Scientist: What surface does this binder cover on its target, the lysozyme inhibitor LprI family protein from Psychrosphaera?

Colleague: A mostly helical face where greasy side chains sit among charged ones, plus a loop near the chain's end. The binder is an antibody Fv, heavy chain H: and light chain L:. Structures and binding changes alike are computed here; nothing is measured.

Scientist: These are the sequences, with each chain numbered straight through from its first residue.
Target: MLNKKFLLVYLLLFVSEGLLANKIDAEYVDRFGVPEVNVCKTKFDDKVNYSACLDTVHTSKVRELEIWQKNIVFKLQEVAEINGRRDAITLFKSTSKEFEQFKNKNCKWQYLSMLPDASIAANMSKECHIYMTIQRTNELKQLSQFEFF
Starting binder: VH: DVQLQESGPSLVKPSQTLSLTCSVTGDSIKNNAWSWIRKFPGNRLEYMGYVFDDGLPYYNPSLKSRISITRDTSKNQYYLDLNSVTTEDTATYYCANRSGKYWGQGTLVTVSA VL: DIVLTQSPATLSVTPGNSVSLSCRASQSVYRSLHWYQQKSHESPRLLIKYASYSLSGIPSRFRGRGRGTRFRLSINSVETEDFGMYFCQQRQGLLSTFGGGTKLEIK

Predicted structure:
């Protein structure tokens, strides 16, 4: 028959080790130095809540990218009424699709390189998606500042 | 020939929601991006926001907490909802396509107690 | 926000004379500067897009020019139908903004 004191100490140790296993290493840093990702790291010290925070950041950045992609299409449509170059619209839309394909593969090989540590690999993949989405958005912002004809 | 027509109340009380409809005829609203623009007393124009040709909205950051722009493709209409209005929201409200080629006639909305 | 400053606020002209309206942007809008006319009790009418490109049906006496931060709308030989408000608009950013307008009135 187990001693109640022994069982209580065992349960407390078991719970304590489970909580530490869910903690993010205090020295862990986002490889890309993204400010919004750093906010997630300062708000949450557990892997589950950090990962959920990254999902929120990624969703926000994807929405931002979508707005800028559609804005470029709008500008190209207006310019096409002047120069007749509707092929520029088709090609730009193709680059948006190809960017998503490239982002998926580029973040996937990074995920695979971190296995078997699946929790680190998943977070690093999410950080990759966030970074690439931000970089593409910044590129589109920059391009939208130039004259299109 | 594309035509736009604003409709809705001309008088709204403070703290209420201002709701306007733009009815579009002559083309499908799926073929354009559509805007709401308002003109204050004193001739100042403010771009409130728009929806892209698939309904994704973009809002003026100064209005972001209060504004909603939506559409109903089956009715060929798009809508403005502006929450928590004050007397400072008194203006003539226009619907227009984003390129500015097509405009409604405008509707004066007064916000007063 | 990109601020557009129009001058003069009011421009009085005798029909037949030529005028020039100014629009200045707080930062470069490249050529994404557009001109509207609004007559009394009418909605705005787009005259010029992308600084210098007239819409179909706009009289040739209306000419736009400029790039970057400084833009002008010229009206050669003003006609009585031309009196009203004129607005510039930028569409360089996600949020479009308008100038304060120039009232063109009979002298």
């Amino acid at each position: 028959m187990l001693n109640k004191k022994f069982l209580l100490v065992y349960l407390l140790l078991f719970v304590s080790e489970g909580l530490l296993a869910n903690k993010i290493d205090a020295e862990y840093v986002d490889r890309f130095g993204v400010p919004e990702v750093n906010v997630c790291k300062t708000k949450f010290d557990d892997k589950v809540n950090y990962s959920a925070c990254l999902d929120t950041v990624h969703t926000s950045k994807v929405r931002e990218l979508e707005i800028w992609q559609k804005n470029i299409v709008f500008k190209l449509q207006e310019v096409a009424e002047i120069n007749g170059r509707r092929d520029a619209i088709t090609l730009f839309k193709s680059t948006s699709k190809e960017f998503e394909q490239f982002k998926n593969k580029n973040c996937k090989w990074q995920y695979l390189s971190m296995l078997p540590d699946a929790s680190i690999a998943a977070n690093m993949s999410k950080e990759c998606h966030i970074y690439m989405t931000i970089q593409r958005t910044n590129e589109l912002k920059q391009l939208s500042q130039f004259e299109f004809f | 020939d594309v035509q736009l027509q604003e409709s809705g109340p001309s008088l709204v009380k403070p703290s209420q929601t201002l709701s306007l409809t733009c009815s579009v005829t002559g083309d499908s609203i799926k073929n354009n991006a559509w805007s709401w623009i308002r003109k204050f007393p004193g001739n100042r124009l403010e771009y409130m926001g728009y929806v892209f040709d698939d309904g994704l909205p973009y809002y003026n950051p100064s209005l972001k907490s209060r504004i909603s722009i939506t559409r109903d493709t089956s009715k060929n209409q798009y809508y403005l909802d502006l929450n928590s209005v004050t007397t400072e929201d008194t203006a003539t409200y226009y619907c227009a396509n984003r390129s500015g080629k097509y405009w409604g006639q405008g509707t004066l909305v007064t916000v007063s107690a | 926000d990109i601020v557009l400053t129009q001058s003069p606020a009011t421009l009085s002209v005798t029909p037949g004379n030529s005028v020039s309206l100014s629009c200045r942007a707080s930062q470069s809008v490249y050529r994404s500067l557009h001109w509207y006319q609004q007559k009394s009790h009418e909605s705005p009418r787009l005259l010029i897009k992308y600084a210098s490109y007239s819409l179909s049906g706009i009289p040739s006496r209306f000419r736009g020019r400029g790039r970057g931060t400084r833009f002008r709308l010229s009206i050669n030989s003003v006609e009585t139908e031309d009196f009203g408000m004129y607005f510039c608009q930028q569409r360089q950013g996600l949020l479009s903004t308008f100038g304060g307008g120039t009232k063109l009135e009979i002298k």

Colleague: In the starting model, the heavy chain covers target Arg63, Glu66, Ile67, Lys70, Asn71 and Phe74. The light chain reaches from Ile67 and Trp68 past Lys75, Glu78 and Ile82 to Gln145, Glu147 and Phe149. This design is the first reference.

Scientist: How does the mutant with H:Phe52Trp and H:Tyr58Phe, both in CDR-H2, look for binding?

Colleague: Poor; binding is predicted to deteriorate. H:Phe52 packs on target Ile67 and Lys70, while Trp52 keeps Lys70 but shifts towards Asn71 and Phe74. H:Tyr58 also packs on Ile67, and Phe58 has no lasting contact. H:Leu56 lets go of Ile67 too, so lost greasy contact there may be the cost. The reference stays.

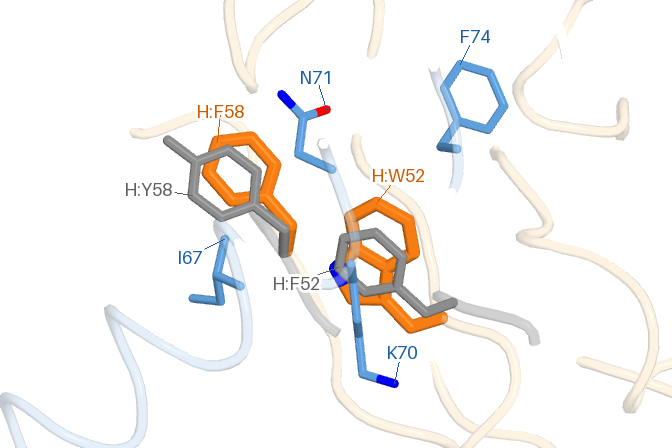
Close-up of H:Phe52Trp and H:Tyr58Phe with target Ile67, Lys70, Asn71 and Phe74; old side chains are gray, new ones orange and target residues blue. Only one of the repeated predictions is pictured each time, with dashes for its possible hydrogen bonds; the discussion ignores those that don't recur across predictions.

Scientist: If H:Leu56Met in CDR-H2 and L:Leu94Trp in CDR-L3 were adopted, would they be worth keeping?

Colleague: No, predicted binding declines sharply. H:Leu56 packs on target Glu66, Ile67 and Lys70; Met56 loses Ile67. L:Trp94 keeps Ile67 and Trp68 but trades Asn71 for Lys141. These modest shifts don't fully explain so large a drop. The reference is unchanged.

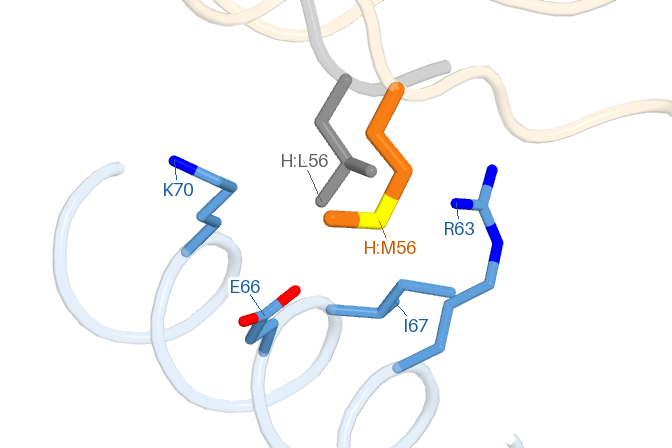
Close-up of H:Leu56Met with target Arg63, Glu66, Ile67 and Lys70.

Scientist: Compare the H:Phe52Ala, L:Arg91Glu mutant with the reference: which is predicted to bind more tightly?

Colleague: The reference, by a wide margin. It has H:Phe52 packed on target Ile67 and Lys70, and L:Arg91, in CDR-L3, in a salt bridge with Glu78. The mutant's pose is too uncertain to read new contacts. A likely problem is charge: L:Glu91 would face Glu78 with the same sign. The reference stands.

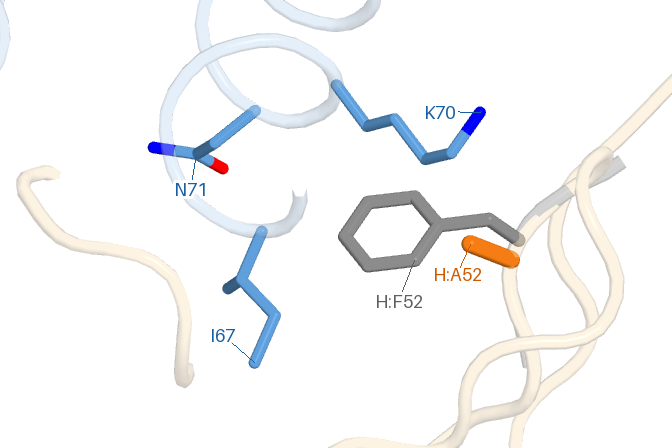
Close-up of H:Phe52Ala, laid onto the earlier design's pose, with target Ile67, Lys70 and Asn71.

Scientist: Is the mutant with H:Asp54Thr, H:Arg98Thr, L:Arg31His and L:Tyr53Trp an improvement for binding?

Colleague: No, it's a large step backward in the predictions. In the reference, H:Asp54 forms a salt bridge with target Lys70, H:Arg98 in CDR-H3 hydrogen-bonds to Asn71 and packs on Phe74, L:Arg31 packs on Glu147 and Phe149, and L:Tyr53 packs on Ile82 and Phe149. The model gives no dependable placement for the replacements. Uncharged H:Thr54 cannot keep the salt bridge, which may contribute, but four swaps came together and none can be singled out. The reference remains.

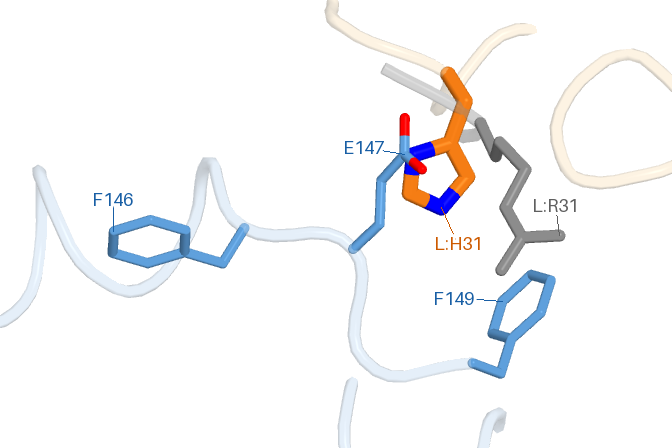
Close-up of L:Arg31His with target Phe146, Glu147 and Phe149.

Scientist: Does pairing H:Leu56Val with L:Leu94Tyr make this a weaker binder or a stronger one?

Colleague: Weaker, and by a lot, as predicted. The reference leucines pack on target Glu66, Ile67 and Lys70 from the heavy chain, and on Ile67, Trp68 and Asn71 from the light. No trustworthy pose shows what Val56 and Tyr94 do instead, so the contacts leave the cause open. The reference is kept.

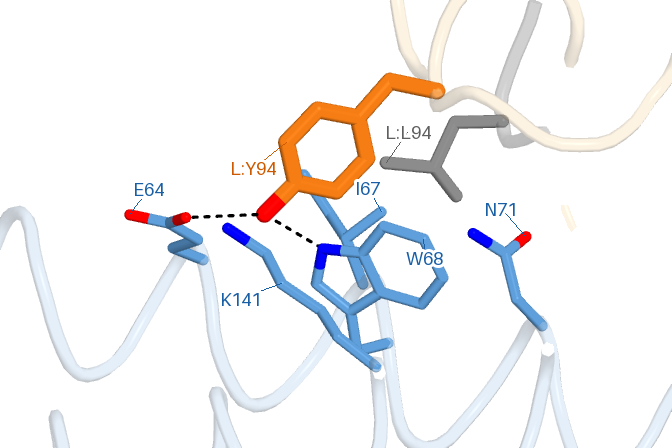
Close-up of L:Leu94Tyr with target Glu64, Ile67, Trp68, Asn71 and Lys141.

Scientist: How does a mutant combining H:Leu56Thr, H:Tyr58Ser, L:Gln92Phe and L:Leu94Tyr look?

Colleague: Very poor; predicted binding drops far below the reference. There, L:Gln92 in CDR-L3 makes a backbone hydrogen bond to target Lys75, while its side chain bonds to the backbone of Ser144 and packs on Gln145. The other three original residues all pack on Ile67. The new arrangement can't be resolved with confidence. H:Thr56 and H:Ser58 are smaller and more polar, which probably suits Ile67 less, though the swaps aren't separated. The reference holds.

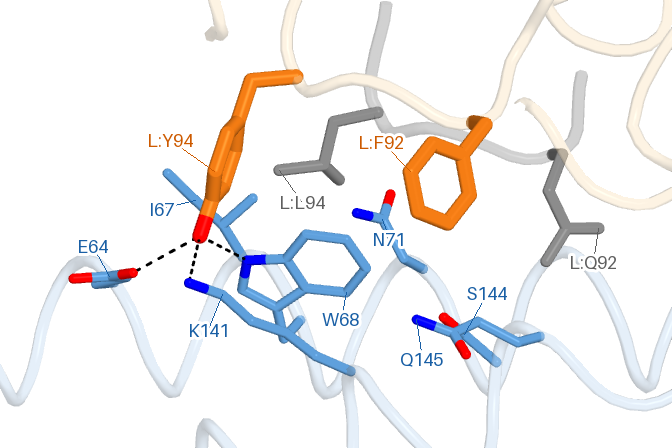
Close-up of L:Gln92Phe and L:Leu94Tyr with target Glu64, Ile67, Trp68, Asn71, Lys141, Ser144 and Gln145.

Scientist: If H:Asp54Gln and L:Arg31Asn were adopted, would they be worth keeping?

Colleague: Not especially; predicted binding barely changes. H:Gln54 still packs on target Lys70, with a hydrogen bond replacing the salt bridge. L:Asn31 keeps Glu147 but drops Phe149. L:Tyr30 gains a hydrogen bond to Gln145, while L:Gln92 loses its bond to the Ser144 backbone. Gains and losses plausibly offset each other. Neither swap is carried forward.

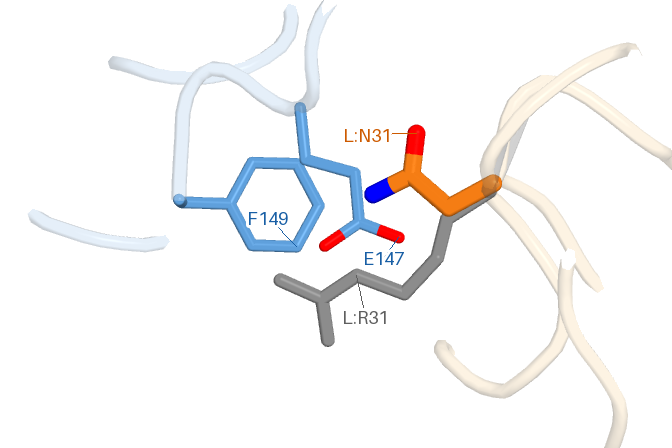
Close-up of L:Arg31Asn with target Glu147 and Phe149.

Scientist: Compare the H:Phe52Trp, H:Arg98His mutant with the reference: which should bind more tightly?

Colleague: The reference does, in the predictions. H:Trp52 again gives up target Ile67 for Asn71 and Phe74. H:His98 still packs on Phe74 but lacks Arg98's hydrogen bond to Asn71, and L:Tyr50 in CDR-L2 loses its own to Glu78. Those lost polar contacts may outweigh a new salt bridge from H:Asp53 to Lys70. The reference stays put.

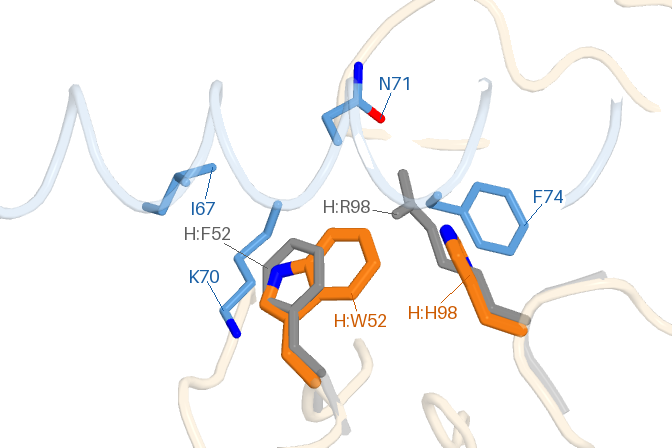
Close-up of H:Phe52Trp and H:Arg98His with target Ile67, Lys70, Asn71 and Phe74.

Scientist: Is the mutant with H:Pro57Ile in CDR-H2 and L:Lys49Asp in the light-chain framework an improvement?

Colleague: No, predicted binding takes a step backward. H:Pro57 makes a backbone hydrogen bond to target Arg63; Ile57 only grazes Ile67. L:Lys49 has a salt bridge with Glu81, and Asp49 has no stable partner. Reversing the charge beside an acidic residue is a likely part of the loss. The reference is retained.

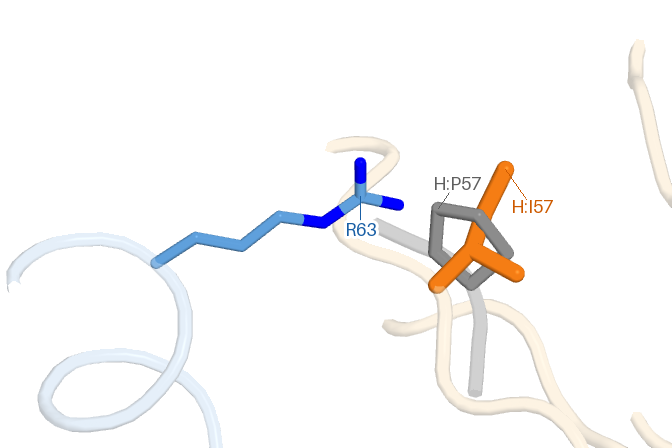
Close-up of H:Pro57Ile with target Arg63.

Scientist: Would H:Asp54Tyr, H:Ser99His, L:Lys49Gln and L:Leu94Glu together weaken the binder or strengthen it?

Colleague: Weaken it, severely, according to the predictions. The reference has H:Asp54 and L:Lys49 in salt bridges with target Lys70 and Glu81, H:Ser99 in CDR-H3 packed on Phe74, and L:Leu94 on Ile67, Trp68 and Asn71. The mutant's interface isn't modelled reliably. L:Glu94 would put a charge against greasy Ile67 and Trp68, a plausible but unisolated cause. The reference is still the one to beat.

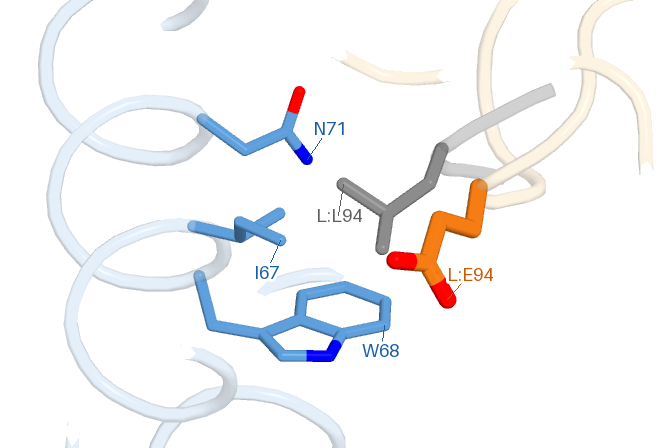
Close-up of L:Leu94Glu, laid onto the earlier design's pose, with target Ile67, Trp68 and Asn71.

Scientist: How does the mutant with L:Tyr30Ile in CDR-L1 and L:Tyr53Trp in CDR-L2 look for binding?

Colleague: Unremarkable, with predicted binding about unchanged. L:Ile30 packs on target Gln145, Phe146 and Glu147 just as Tyr30 does, and L:Trp53 keeps Ile82 and Phe149. Preserved packing probably explains the tie. The reference keeps both tyrosines.

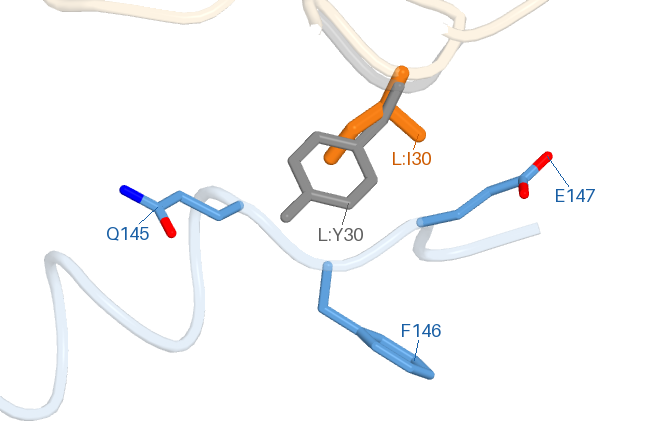
Close-up of L:Tyr30Ile with target Gln145, Phe146 and Glu147.

Scientist: If L:Tyr53His and L:Leu94Trp were adopted, would they be worth keeping?

Colleague: No, binding is predicted to decline. L:His53 holds target Ile82 but loses Phe149. L:Trp94 still packs on Ile67 and Trp68, now touching Glu64 and Lys141 rather than Asn71. H:Leu56 loses Ile67, and L:Tyr50 its hydrogen bond to Glu78. The smaller, more polar histidine may pack less well. The reference doesn't change.

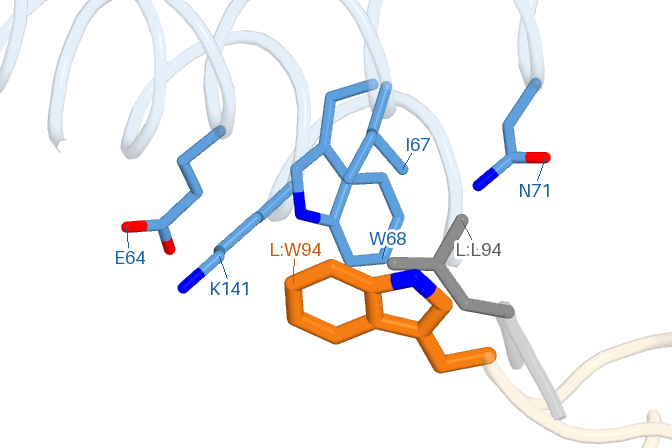
Close-up of L:Leu94Trp with target Glu64, Ile67, Trp68, Asn71 and Lys141.

Scientist: Compare the L:Tyr30Gly, L:Tyr50Phe mutant with the reference: which binds more tightly in the predictions?

Colleague: The mutant. L:Gly30 gives up nearly all of Tyr30's packing, leaving a faint touch on target Glu147. L:Phe50 loses the hydrogen bond to Glu78 but still packs on Glu78 and Phe149, and adds Ile82. That extra ring packing may help, though the pair isn't separated. Both swaps carry forward into a new reference.

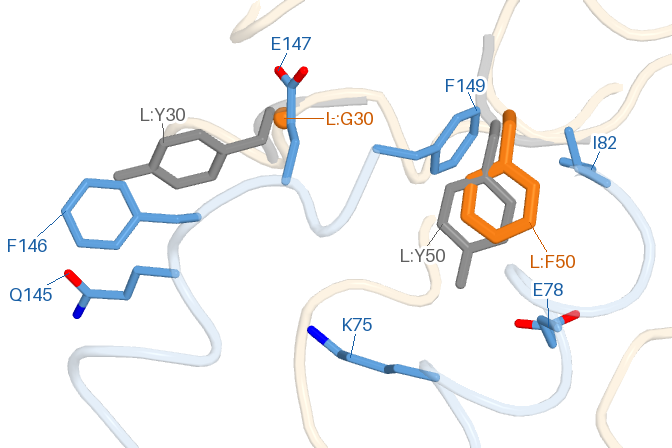
Close-up of L:Tyr50Phe and L:Tyr30Gly with target Lys75, Glu78, Ile82, Gln145, Phe146, Glu147 and Phe149.

Scientist: Is the mutant with H:Arg98Met, L:Ser32Asp, L:Phe50Tyr and L:Ser96Phe an improvement on that?

Colleague: Yes, a predicted improvement. H:Met98 keeps packing on target Phe74 without Arg98's bond to Asn71. Two light-chain serines had no steady contact: Asp32, in CDR-L1, now forms a salt bridge with Lys75, and Phe96, in CDR-L3, packs on Phe74. L:Tyr50 retains Phe50's contacts and adds Val79. Opposite charge at Lys75 and an aromatic at Phe74 are reasonable explanations, but credit is shared. All four swaps enter the reference, so L:50 is tyrosine again.

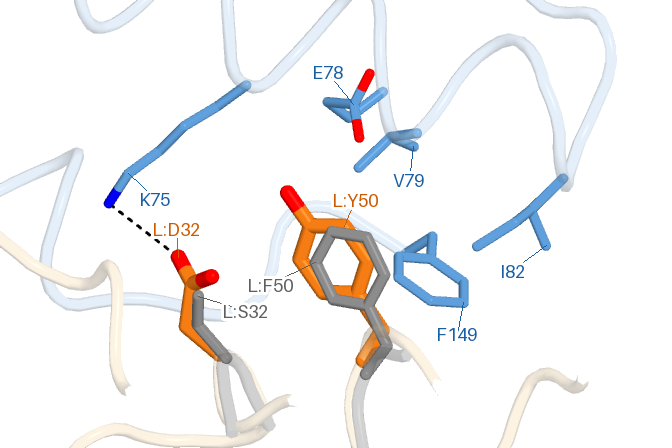
Close-up of L:Phe50Tyr and L:Ser32Asp with target Lys75, Glu78, Val79, Ile82 and Phe149.

Scientist: Does H:Leu56Ile with L:Tyr53Phe make the new reference weaker or stronger?

Colleague: Weaker, by prediction. H:Leu56 packs on target Glu66 and Ile67, whereas Ile56 only brushes them, along with Arg63 and Lys70. L:Phe53 keeps Ile82 and picks up Phe149. Isoleucine is as greasy as leucine but branches differently, so poorer packing at H:56 may be the trouble. The reference keeps H:Leu56 and L:Tyr53.

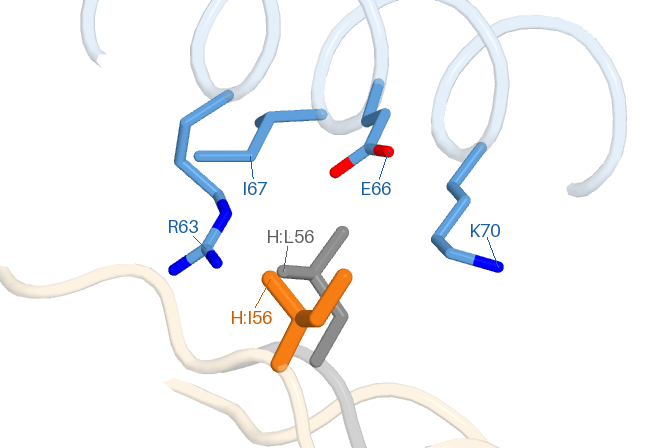
Close-up of H:Leu56Ile with target Arg63, Glu66, Ile67 and Lys70.

Scientist: How does the mutant with H:Pro57Trp and L:Gln92Leu look?

Colleague: Promising: binding is predicted to improve. In the current reference H:Pro57 merely skims target Ile67; Trp57 packs on Arg63 and makes a backbone hydrogen bond to it. L:Leu92 keeps Gln92's backbone bond to Lys75 and its packing on Gln145. L:Gly93 gains a backbone bond to Asn71. The larger surface of H:Trp57 may help, though the swaps came together. Both join the reference.

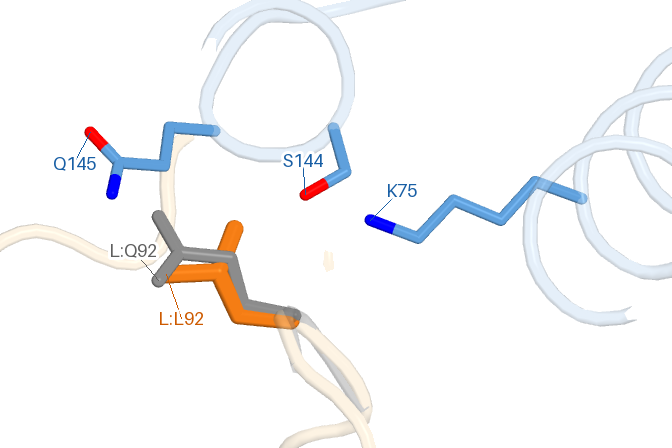
Close-up of L:Gln92Leu with target Lys75, Ser144 and Gln145.

Scientist: If H:Phe52Ile and L:Arg91Asp were adopted, would they be worth keeping?

Colleague: No, predicted binding falls steeply. The reference has H:Phe52 on target Lys70, and L:Arg91 packed on Phe74 and salt-bridged to Glu78. The replacements have no reliable modelled position. L:Asp91 would set negative charge against Glu78, a likely contributor. Neither swap is kept.

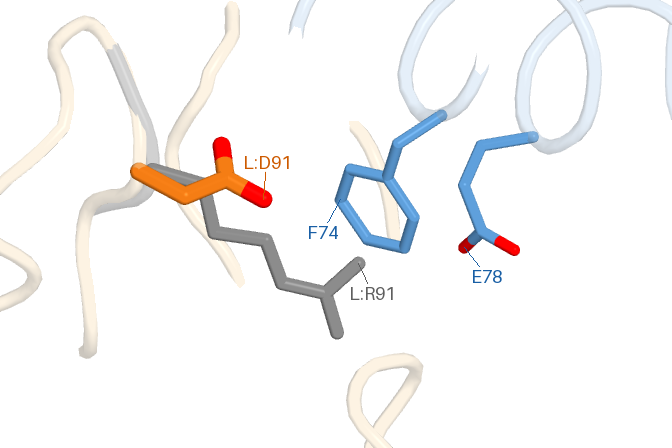
Close-up of L:Arg91Asp, laid onto the earlier design's pose, with target Phe74 and Glu78.

Scientist: So which design finishes best?

Colleague: The one carrying H:Pro57Trp and L:Gln92Leu on top of the earlier gains. It is predicted to bind far better than the start.
Final binder: VH: DVQLQESGPSLVKPSQTLSLTCSVTGDSIKNNAWSWIRKFPGNRLEYMGYVFDDGLWYYNPSLKSRISITRDTSKNQYYLDLNSVTTEDTATYYCANMSGKYWGQGTLVTVSA VL: DIVLTQSPATLSVTPGNSVSLSCRASQSVGRDLHWYQQKSHESPRLLIKYASYSLSGIPSRFRGRGRGTRFRLSINSVETEDFGMYFCQQRLGLLFTFGGGTKLEIK

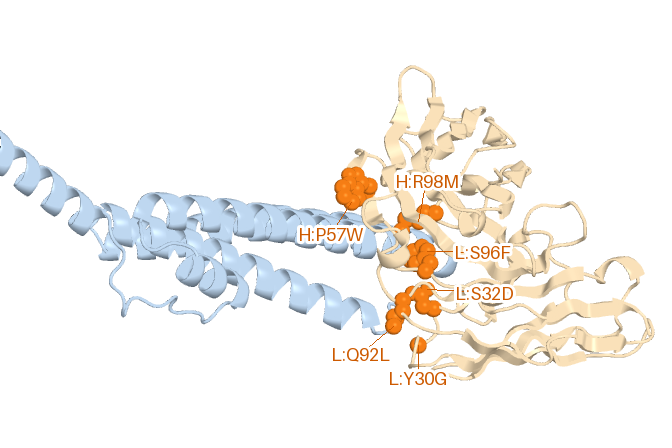
The whole final complex, target pale blue and binder pale orange, with side chains that differ from the start as orange spheres.

Scientist: What does this target want from a binder?

Colleague: The predictions favor greasy side chains of the right shape around target Ile67. Leucine at H:56 and L:94 outlasts every replacement tried, though always in combination. At H:52, phenylalanine is the safe choice: tryptophan, alanine and isoleucine all appear in losing mutants.

Charge should complement the target. Keep L:Arg91 for Glu78 and L:Lys49 for Glu78 and Glu81; acidic swaps there accompany losses. Acids at H:53 and H:54 suit Lys70, although glutamine at H:54 is tolerated in one pairing. L:Asp32 suits Lys75.

Around Phe74, H:Met98 and L:Phe96 offer packing. At L:50, an aromatic ring covers Glu78, Ile82 and Phe149, and both phenylalanine and tyrosine appear in improvements. L:53 also favors an aromatic, with histidine a doubtful choice. H:Trp57 looks useful over Arg63, and L:Leu92 is acceptable beside Gln145. L:30 is permissive: even glycine sits in an improved design.

Avoid like charges facing each other, a charge at L:94, and small or polar replacements at H:56. Most of these swaps were tried together, so the individual lessons remain tentative.